# Nanobody mutations at the surface of ribosomal protein L16

The target is 50S ribosomal protein L16 from Planctomycetota.

Target sequence: MSLALGNADLKQAGQSELARTLHFGLQSVDAGHVSATTIEACRIAANQYIRGTGAKLYIRIFPDKPVTARPLETRMGKGKGEPDHWVAVVKPGTVLFEIQGGTKDAAVDCFNRVSHKLPVKVRLVERRPGS

Starting nanobody, numbered sequentially along its chain: QVQLQESGGGLVQAGGSLRLSCAASGSPYVLYGMGWYRQAPGKEREQVAGITSSPRTNYADSVKGRFTISRDNDTVYLQMNSLKPEDTAVYYCAADTVINARAPDEFSYWGQGTQVTVSS

The two are predicted to dock like this:
């Protein structure tokens, strides 16, 4: 048994804080698949941009769908291939990334860079804090 | 629900200047792209200038050096200098929320238009 209680506490606290403090999100307007590789490239690019600004990036999608690249080979007994890669399934309205903190201009600039890596059309959404 | 309101059109002598403004309201989303289009009678609508939040600007060849597009949040401006009679048209403001649109002419929201008339 690992330290599951400690991890659960950290995740729960992070989730509660995220829900209360989000300011800007990048939302899909299309349906599509976003590969794990693409998500990682977006994460790296976003973090490089917001480094030193006090903003924090949150990733709202997870690549939980396996995709196999099955060659056209004859195999006796069958050919369940290993997953070639993993994708997150997004729908219109799915928020892909969120930025907490910083300014609107910084969020727009960051998400503009990220958007060029995405296979789906996206738009910026603004969450106003409660009073 | 996004509403675009143009202003600043009118009648002006050749060589003169006008400044068009377009204020957007009612968008729950950031308007990433904004721009100006024009349509003269009997002609197809054409892009005059566009601007993104990045910002990147682009201009029709016929207006380069004479027109300048700028924006302040959800308000976009078109400074038109050295106006010519061929600039006479209805000018439309356009906007879109999509950051990574494939083409500038895929704008989703349009204003009602403002008349610009350049007399010789």
């Amino acid at each position: 048994m690992s330290l599951a209680l400690g991890n659960a506490d950290l995740k729960q606290a992070g989730q509660s804080e995220l829900a209360r403090t989000l300011h800007f999100g990048l939302q899909s307007v299309d349906a599509g698949h976003v590969s794990a590789t693409t998500i990682e490239a977006c994460r790296i690019a976003a973090n490089q941009y917001i480094r030193g600004t006090g903003a924090k990036l949150y990733i709202r999608i997870f690549p939980d769908k396996p995709v196999t690249a099955r060659p056209l080979e004859t195999r006796m007994g069958k050919g369940k291939g290993e997953p070639d890669h993993w994708v997150a399934v997004v729908k219109p309205g799915t928020v892909l990334f969120e930025i907490q903190g910083g300014t609107k201009d910084a969020a727009v600039d960051c998400f503009n860079r990220v958007s060029h890596k995405l296979p789906v059309k996206v738009r910026l959404v603004e969450r106003r804090p409660g009073s | 629900q996004v509403q675009l309101q143009e202003s600043g059109g009118g009648l002006v002598q050749a060589g003169g200047s006008l400044r068009l403004s377009c204020a957007a309201s009612g968008s729950p989303y950031v308007l990433y792209g904004m721009g100006w289009y024009r349509q003269a009678p009997g002609k197809e609508r054409e892009q005059v200038a566009g601007i993104t939040s990045s910002p990147r600007t682009n201009y029709a060849d016929s207006v380069k050096g004479r027109f300048t597009i700028s924006r302040d949040n959800d308000t976009v401006y078109l400074q038109m200098n050295s106006l010519k009679p061929e600039d006479t048209a209805v000018y439309y403001c356009a906007a879109d929320t999509v950051i990574n649109a494939r083409a500038p002419d895929e704008f989703s929201y349009w204003g009602q238009g403002t008349q610009v008339t350049v007399s010789s």

The structures, and the effect of each sequence change, are computational predictions rather than measurements.

## The binder loops around target Arg123

The starting nanobody serves as the template. The first mutant has alanine in place of Thr97, a CDR3 residue lying against target Arg123. Predicted binding deteriorates. No reliable pose emerges, but alanine may be too small to maintain the contact.

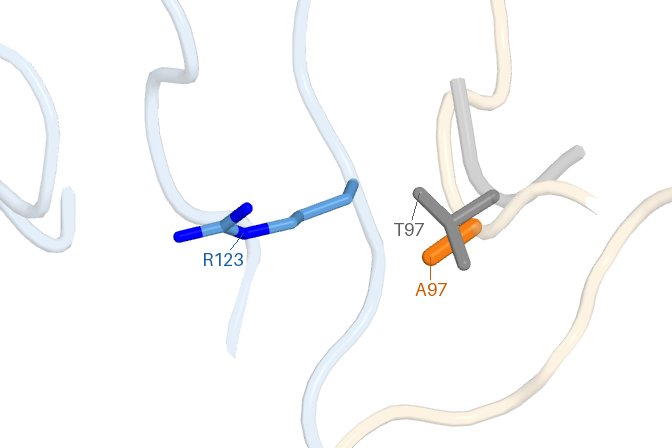
Alanine in place of Thr97 beside target Arg123, with the old side chain gray, the new orange and target residues blue. Each close-up shows one of several predicted models, with close polar atoms joined by dashes; the text follows the consensus of the predictions, so the two can differ.

Another mutant combines asparagine in place of Ser53, arginine in place of Thr97 and leucine in place of Arg102. Ser53, in CDR2, grazes target Val108, while Arg102 has no lasting contact. Modelled binding strength seems far lower than the template's. Repulsion between the new Arg97 and target Arg123 is plausible, although the mutations cannot be separated.

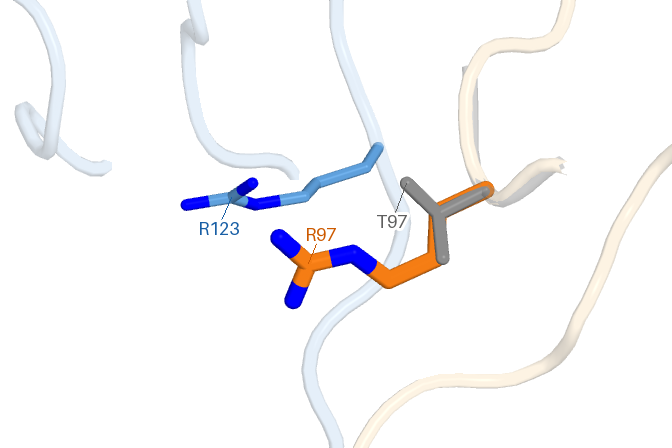
Arginine in place of Thr97 near target Arg123, overlaid on the template's pose.

Tyr29, in CDR1, also rests on target Arg123. Aspartate in place of Tyr29 is predicted to render the binder much less potent. The pose is uncertain, but an opposite charge apparently cannot replace a broad ring lying along the arginine.

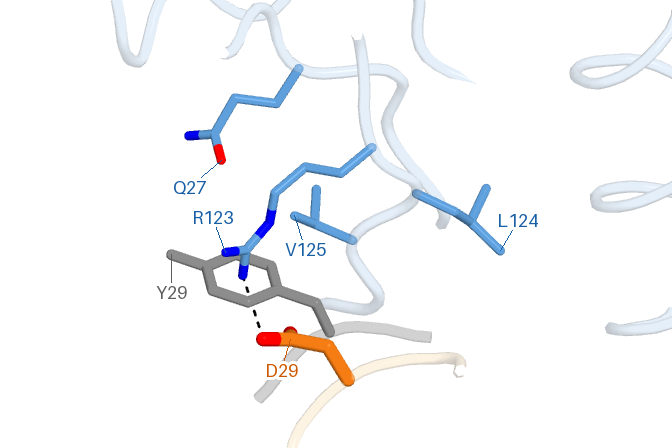
Aspartate in place of Tyr29, with target Gln27, Arg123, Leu124 and Val125.

## CDR1, CDR2 and the target's Asn112 helix

The next mutant has isoleucine in place of Val30, which contacts target Lys104 and Leu124, and tyrosine in place of Ser54, which brushes target Asp109 and Asn112. It shows essentially unchanged predicted binding, and the template stays. Ile30 keeps only Leu124, while Tyr54 meets Val108 and Asn112 and hydrogen-bonds to the latter. Binder Ile99 loses its packing against Asn112 and Arg123, so gains and losses may cancel.

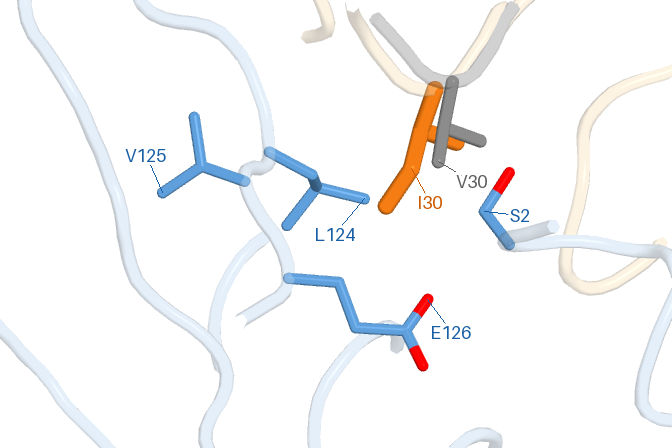
Isoleucine in place of Val30 near target Leu124, Val125 and Glu126, with the template overlaid on the new pose.

Binder Tyr32 both leans on target Asn112 and hydrogen-bonds to it. With threonine in place of Tyr32, the mutant probably binds worse, by prediction. Threonine retains a hydroxyl but likely holds it too close to the backbone to reach Asn112.

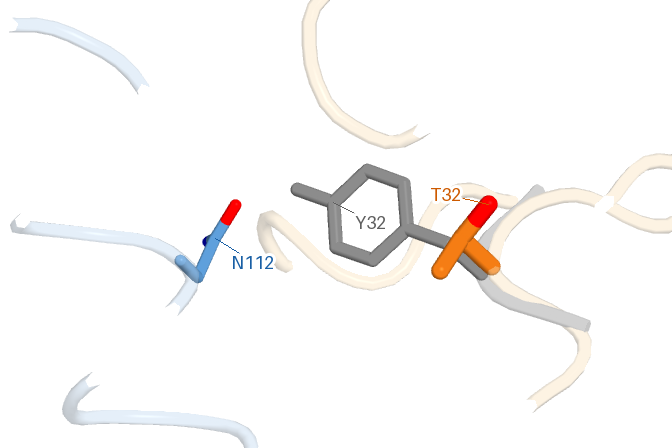
Threonine in place of Tyr32, beside target Asn112.

Proline in place of Tyr29, serine in place of Tyr32 and tyrosine in place of Ser54 together alter the contacts with target Arg123, Asn112 and Asp109. Once these mutations are made, the binder is expected to grip more loosely than the template. No dependable pose results, and a ring at 54 seemingly cannot offset the loss of both CDR1 tyrosines.

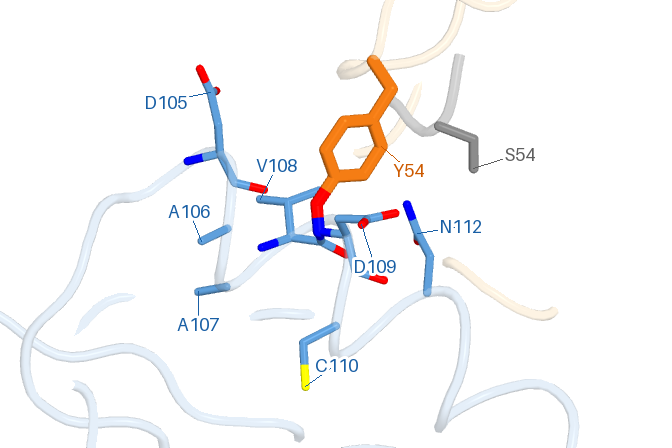
Tyrosine in place of Ser54, beside the target helix bearing Val108, Asp109 and Asn112.

## CDR1 and CDR3 along the target strand

With isoleucine in place of Tyr29, the ring on target Arg123 becomes a branched aliphatic group. Computed binding deteriorates against the template. Taken with the aspartate result, this suggests that the site favors tyrosine's flat shape and reach, and that hydrophobicity alone is insufficient.

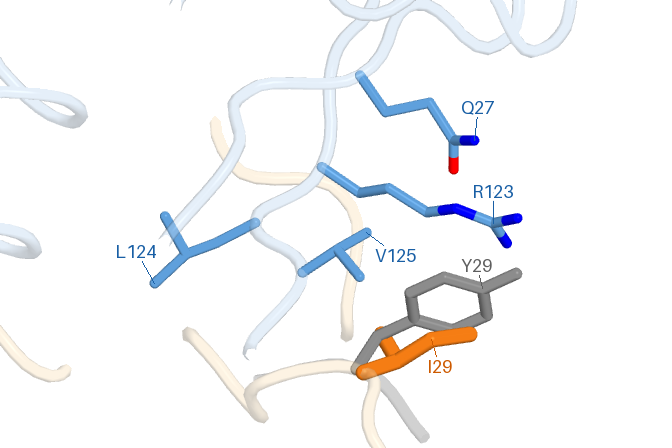
Isoleucine in place of Tyr29, with target Gln27, Arg123, Leu124 and Val125.

A further mutant carries arginine in place of Tyr29, leucine in place of Ser54 and glycine in place of Asn100. In the template, Asn100 hydrogen-bonds to the backbone of target Ser115, Val120 and Val122, and touches Ser115 and Lys121. Predicted binding strength is lower. Glycine has no side chain to make those bonds, and Arg29 may repel target Arg123, but the pose is unresolved and neither effect is isolated.

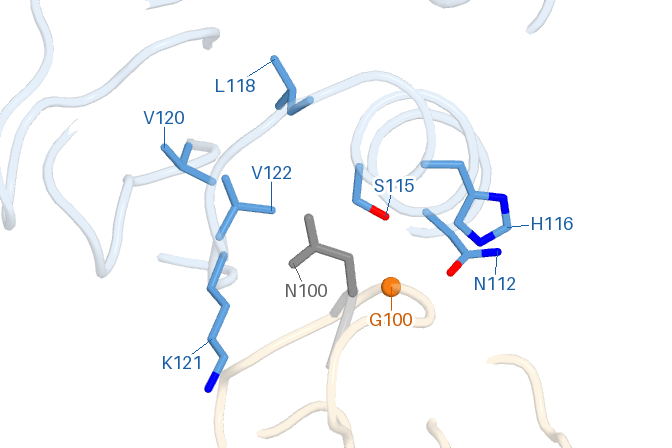
Glycine in place of Asn100, with target residues including Ser115, Val120, Lys121 and Val122.

Asparagine in place of Thr97 keeps a polar group beside target Arg123. The model suggests that it renders the binder far less potent. Since alanine also falls short, threonine's compact branched shape and its hydroxyl may both matter.

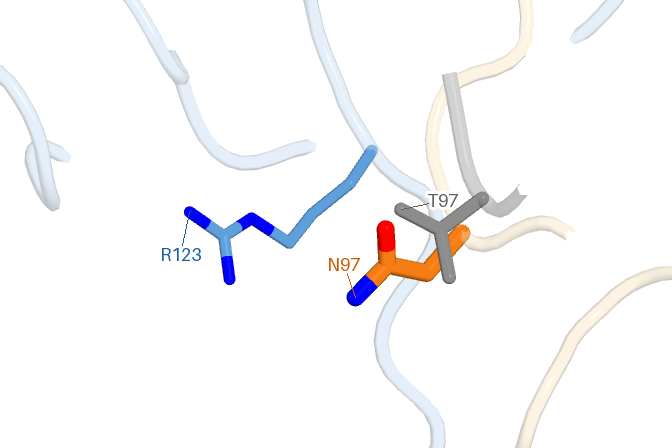
Asparagine in place of Thr97, beside target Arg123.

Glutamine in place of Ser54 and isoleucine in place of Thr97 are next combined with serine in place of Ile99. Ile99 nestles among target Asn112, Ser115, Arg123 and Leu124, and its backbone hydrogen-bonds to that of Val122. The mutant shows greatly reduced predicted binding and no trustworthy pose. Serine may leave this niche between helix and strand underfilled, though the lost Thr97 hydroxyl could also contribute.

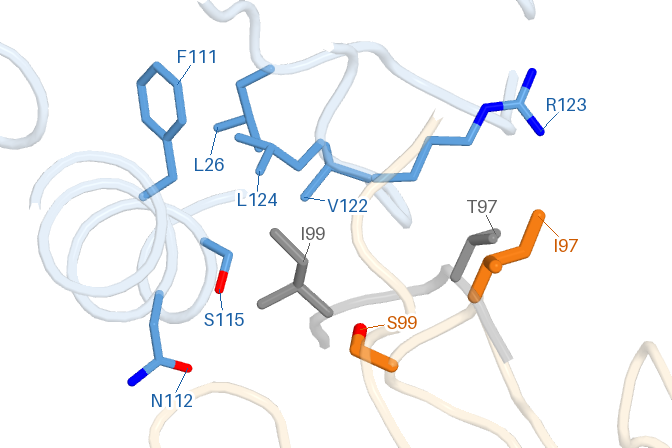
Serine in place of Ile99 and isoleucine in place of Thr97 near target Asn112, Ser115 and Val122 to Leu124, overlaid on the template's pose.

Another mutant pairs isoleucine in place of Val30, next to target Lys104 and Leu124, with valine in place of Ile99 in that niche. It probably binds better, according to the model, and becomes the template. Ile30 touches Leu124, while Val99 preserves the contacts of Ile99 and adds packing against Val122. The smaller side chain may seat the loop more snugly, but neither mutation is tested alone.

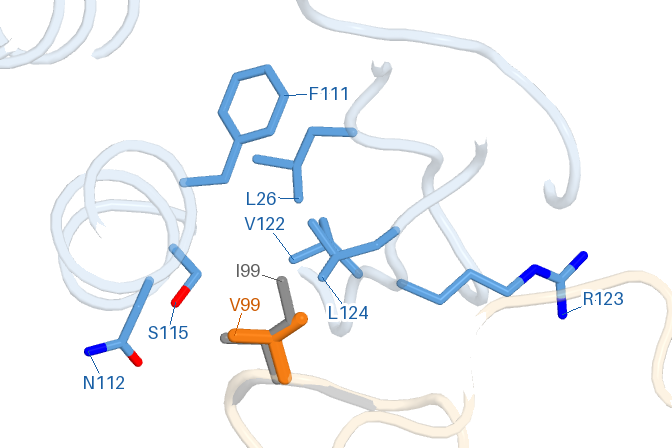
Valine in place of Ile99, with target residues including Phe111, Asn112, Ser115, Val122 and Leu124.

In this template, Tyr29 hydrogen-bonds to target Arg123 and rests on it and Val125, while Tyr32 contacts target Val108 and Leu124 and bonds to Asn112. With glutamate in place of Tyr29 and threonine in place of Tyr32, the predicted grip is far looser. As before, losing the rings probably removes surface that smaller polar groups cannot supply.

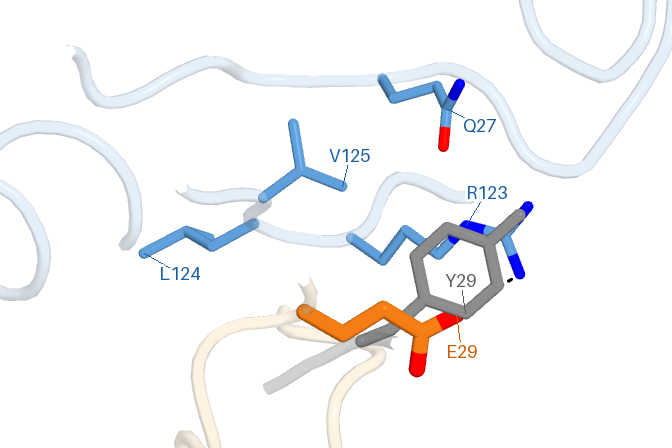
Glutamate in place of Tyr29, with target Gln27, Arg123, Leu124 and Val125.

A CDR3 mutant has isoleucine in place of Val98, serine in place of Ala101 and glutamate in place of Ser108. Of the original residues, only Val98 has a steady partner, target Lys121. Predicted binding improves, and all three mutations enter the template. Ile98 keeps Lys121 and reaches target Val29, while Ser101 and Glu108 lightly touch target His116 and Arg123, respectively. Added hydrophobic contact and charge complementarity are both plausible contributors.

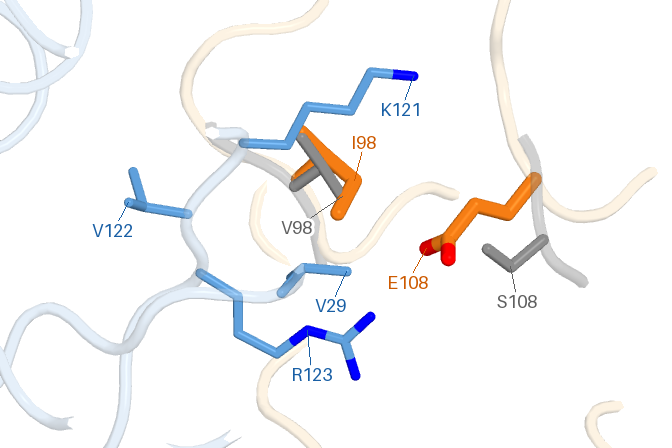
Isoleucine in place of Val98 and glutamate in place of Ser108, with target Val29 and Lys121 to Arg123.

## CDR2 and the target's Val108–Asp109 surface

The following mutant has aspartate in place of Ser54, glycine in place of Pro55 and alanine in place of Thr97. Ser54 now rests on target Val108, Pro55 skims Asp105, and Thr97 still meets Arg123. Computed binding strength seems far below the template's. Ala97 is already unfavorable alone, and an acid near target Asp109 or a more flexible CDR2 may add to the cost.

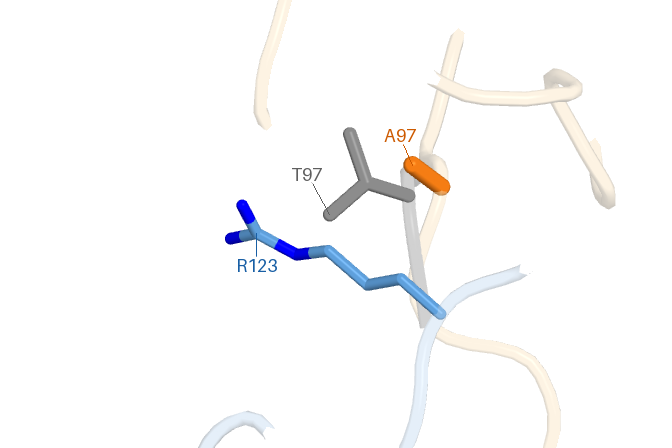
Alanine in place of Thr97, beside target Arg123.

Binder Arg56 forms a salt bridge with target Asp109. Phenylalanine in place of Arg56 is tested with valine in place of Ile98, which touches target Val29 and Lys121, and leucine in place of the backbone-binding Asn100. Together they are predicted to render the binder much less potent. No pose is well defined, but the hydrophobic replacements at 56 and 100 can make neither the salt bridge nor the side-chain hydrogen bonds.

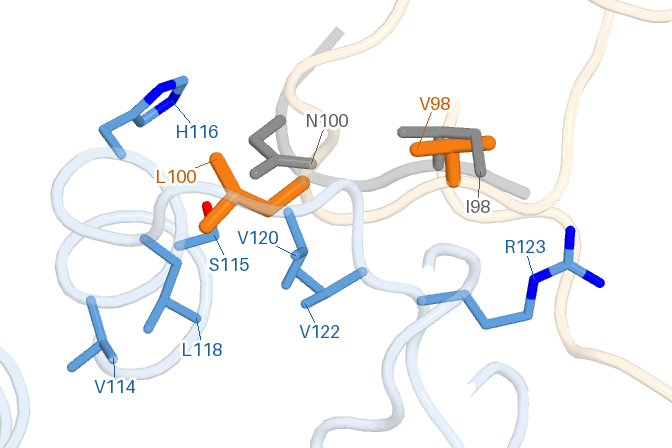
Leucine in place of Asn100 and valine in place of Ile98 near target Ser115, Val120 and Val122, overlaid on the template's pose.

Tryptophan in place of Ser54 and glycine in place of Arg56 change the residues facing target Val108 and Asp109. This mutant shows sharply reduced modelled binding. Trp54 lies against Asp109, and Gly56 makes no persistent contact. An indole is likely a poor substitute for a positive charge beside this carboxylate.

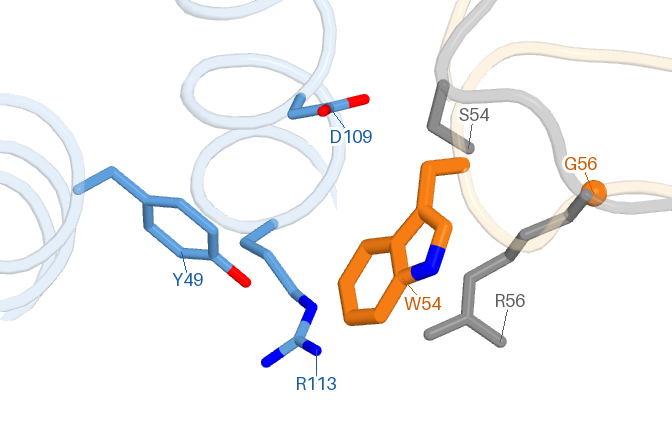
Tryptophan in place of Ser54 and glycine in place of Arg56 near target Tyr49, Asp109 and Arg113, with the template overlaid on the new pose.

Binder Ser53 only just reaches target Lys104, Val108 and Leu124. With methionine in place of Ser53, the mutant is predicted to bind better, and it becomes the template. Met53 settles onto Val108 and Leu124, while binder Tyr32 gives up its contact with Val108. The long, flexible side chain probably covers a hydrophobic patch that serine leaves open.

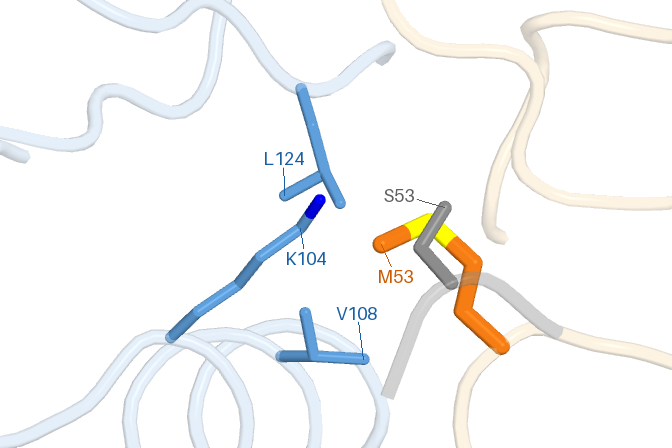
Methionine in place of Ser53, with target Lys104, Val108 and Leu124.

## The assembled interface

The best design carries Ile30, Met53, Ile98, Val99, Ser101 and Glu108. Its predicted binding is far better than that of the starting nanobody, although the modelled interface is only moderately certain.

Final sequence: QVQLQESGGGLVQAGGSLRLSCAASGSPYILYGMGWYRQAPGKEREQVAGITMSPRTNYADSVKGRFTISRDNDTVYLQMNSLKPEDTAVYYCAADTIVNSRAPDEFEYWGQGTQVTVSS

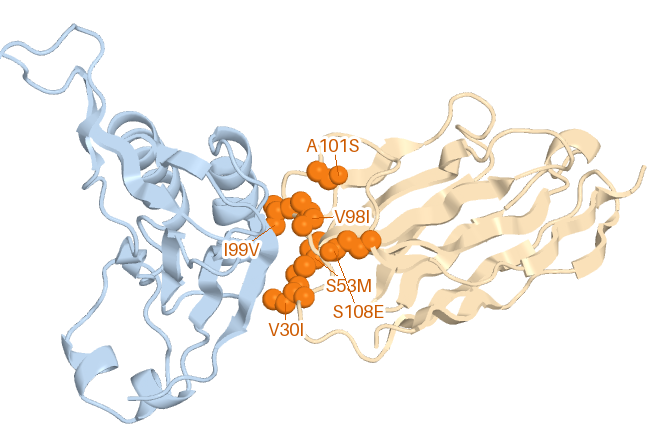
The final complex, with the target pale blue, the binder pale orange and side chains differing from the start as orange spheres.

The predictions favor a binder that spans the target's Val108–Ser115 helix face and its Lys121–Val125 strand. At the center, CDR3 pairs with the backbone of target Val122, using a compact hydrophobic residue at 99 and an asparagine at 100 that bonds to the target's main chain. Target Arg123 is best served by binder Tyr29 and Thr97, the latter hydrogen-bonding to it in the final model, and target Asn112 by binder Tyr32.

Around this core, the favored side chains are hydrophobic where the target is: Met53 on target Val108 and Leu124, Ile30 on Phe24, Leu124 and Val125, and Ile98 on Val29. Charges suit the margins, with binder Glu106 and Glu108 forming salt bridges to target Lys121 and Arg123, and binder Arg56 pairing with Asp109 in an earlier template. The predictions discourage replacing either CDR1 tyrosine or Thr97, even with an acid at 29 facing Arg123. On the weaker evidence of combined mutations, they also discourage serine at 99 and the loss of Asn100 or Arg56.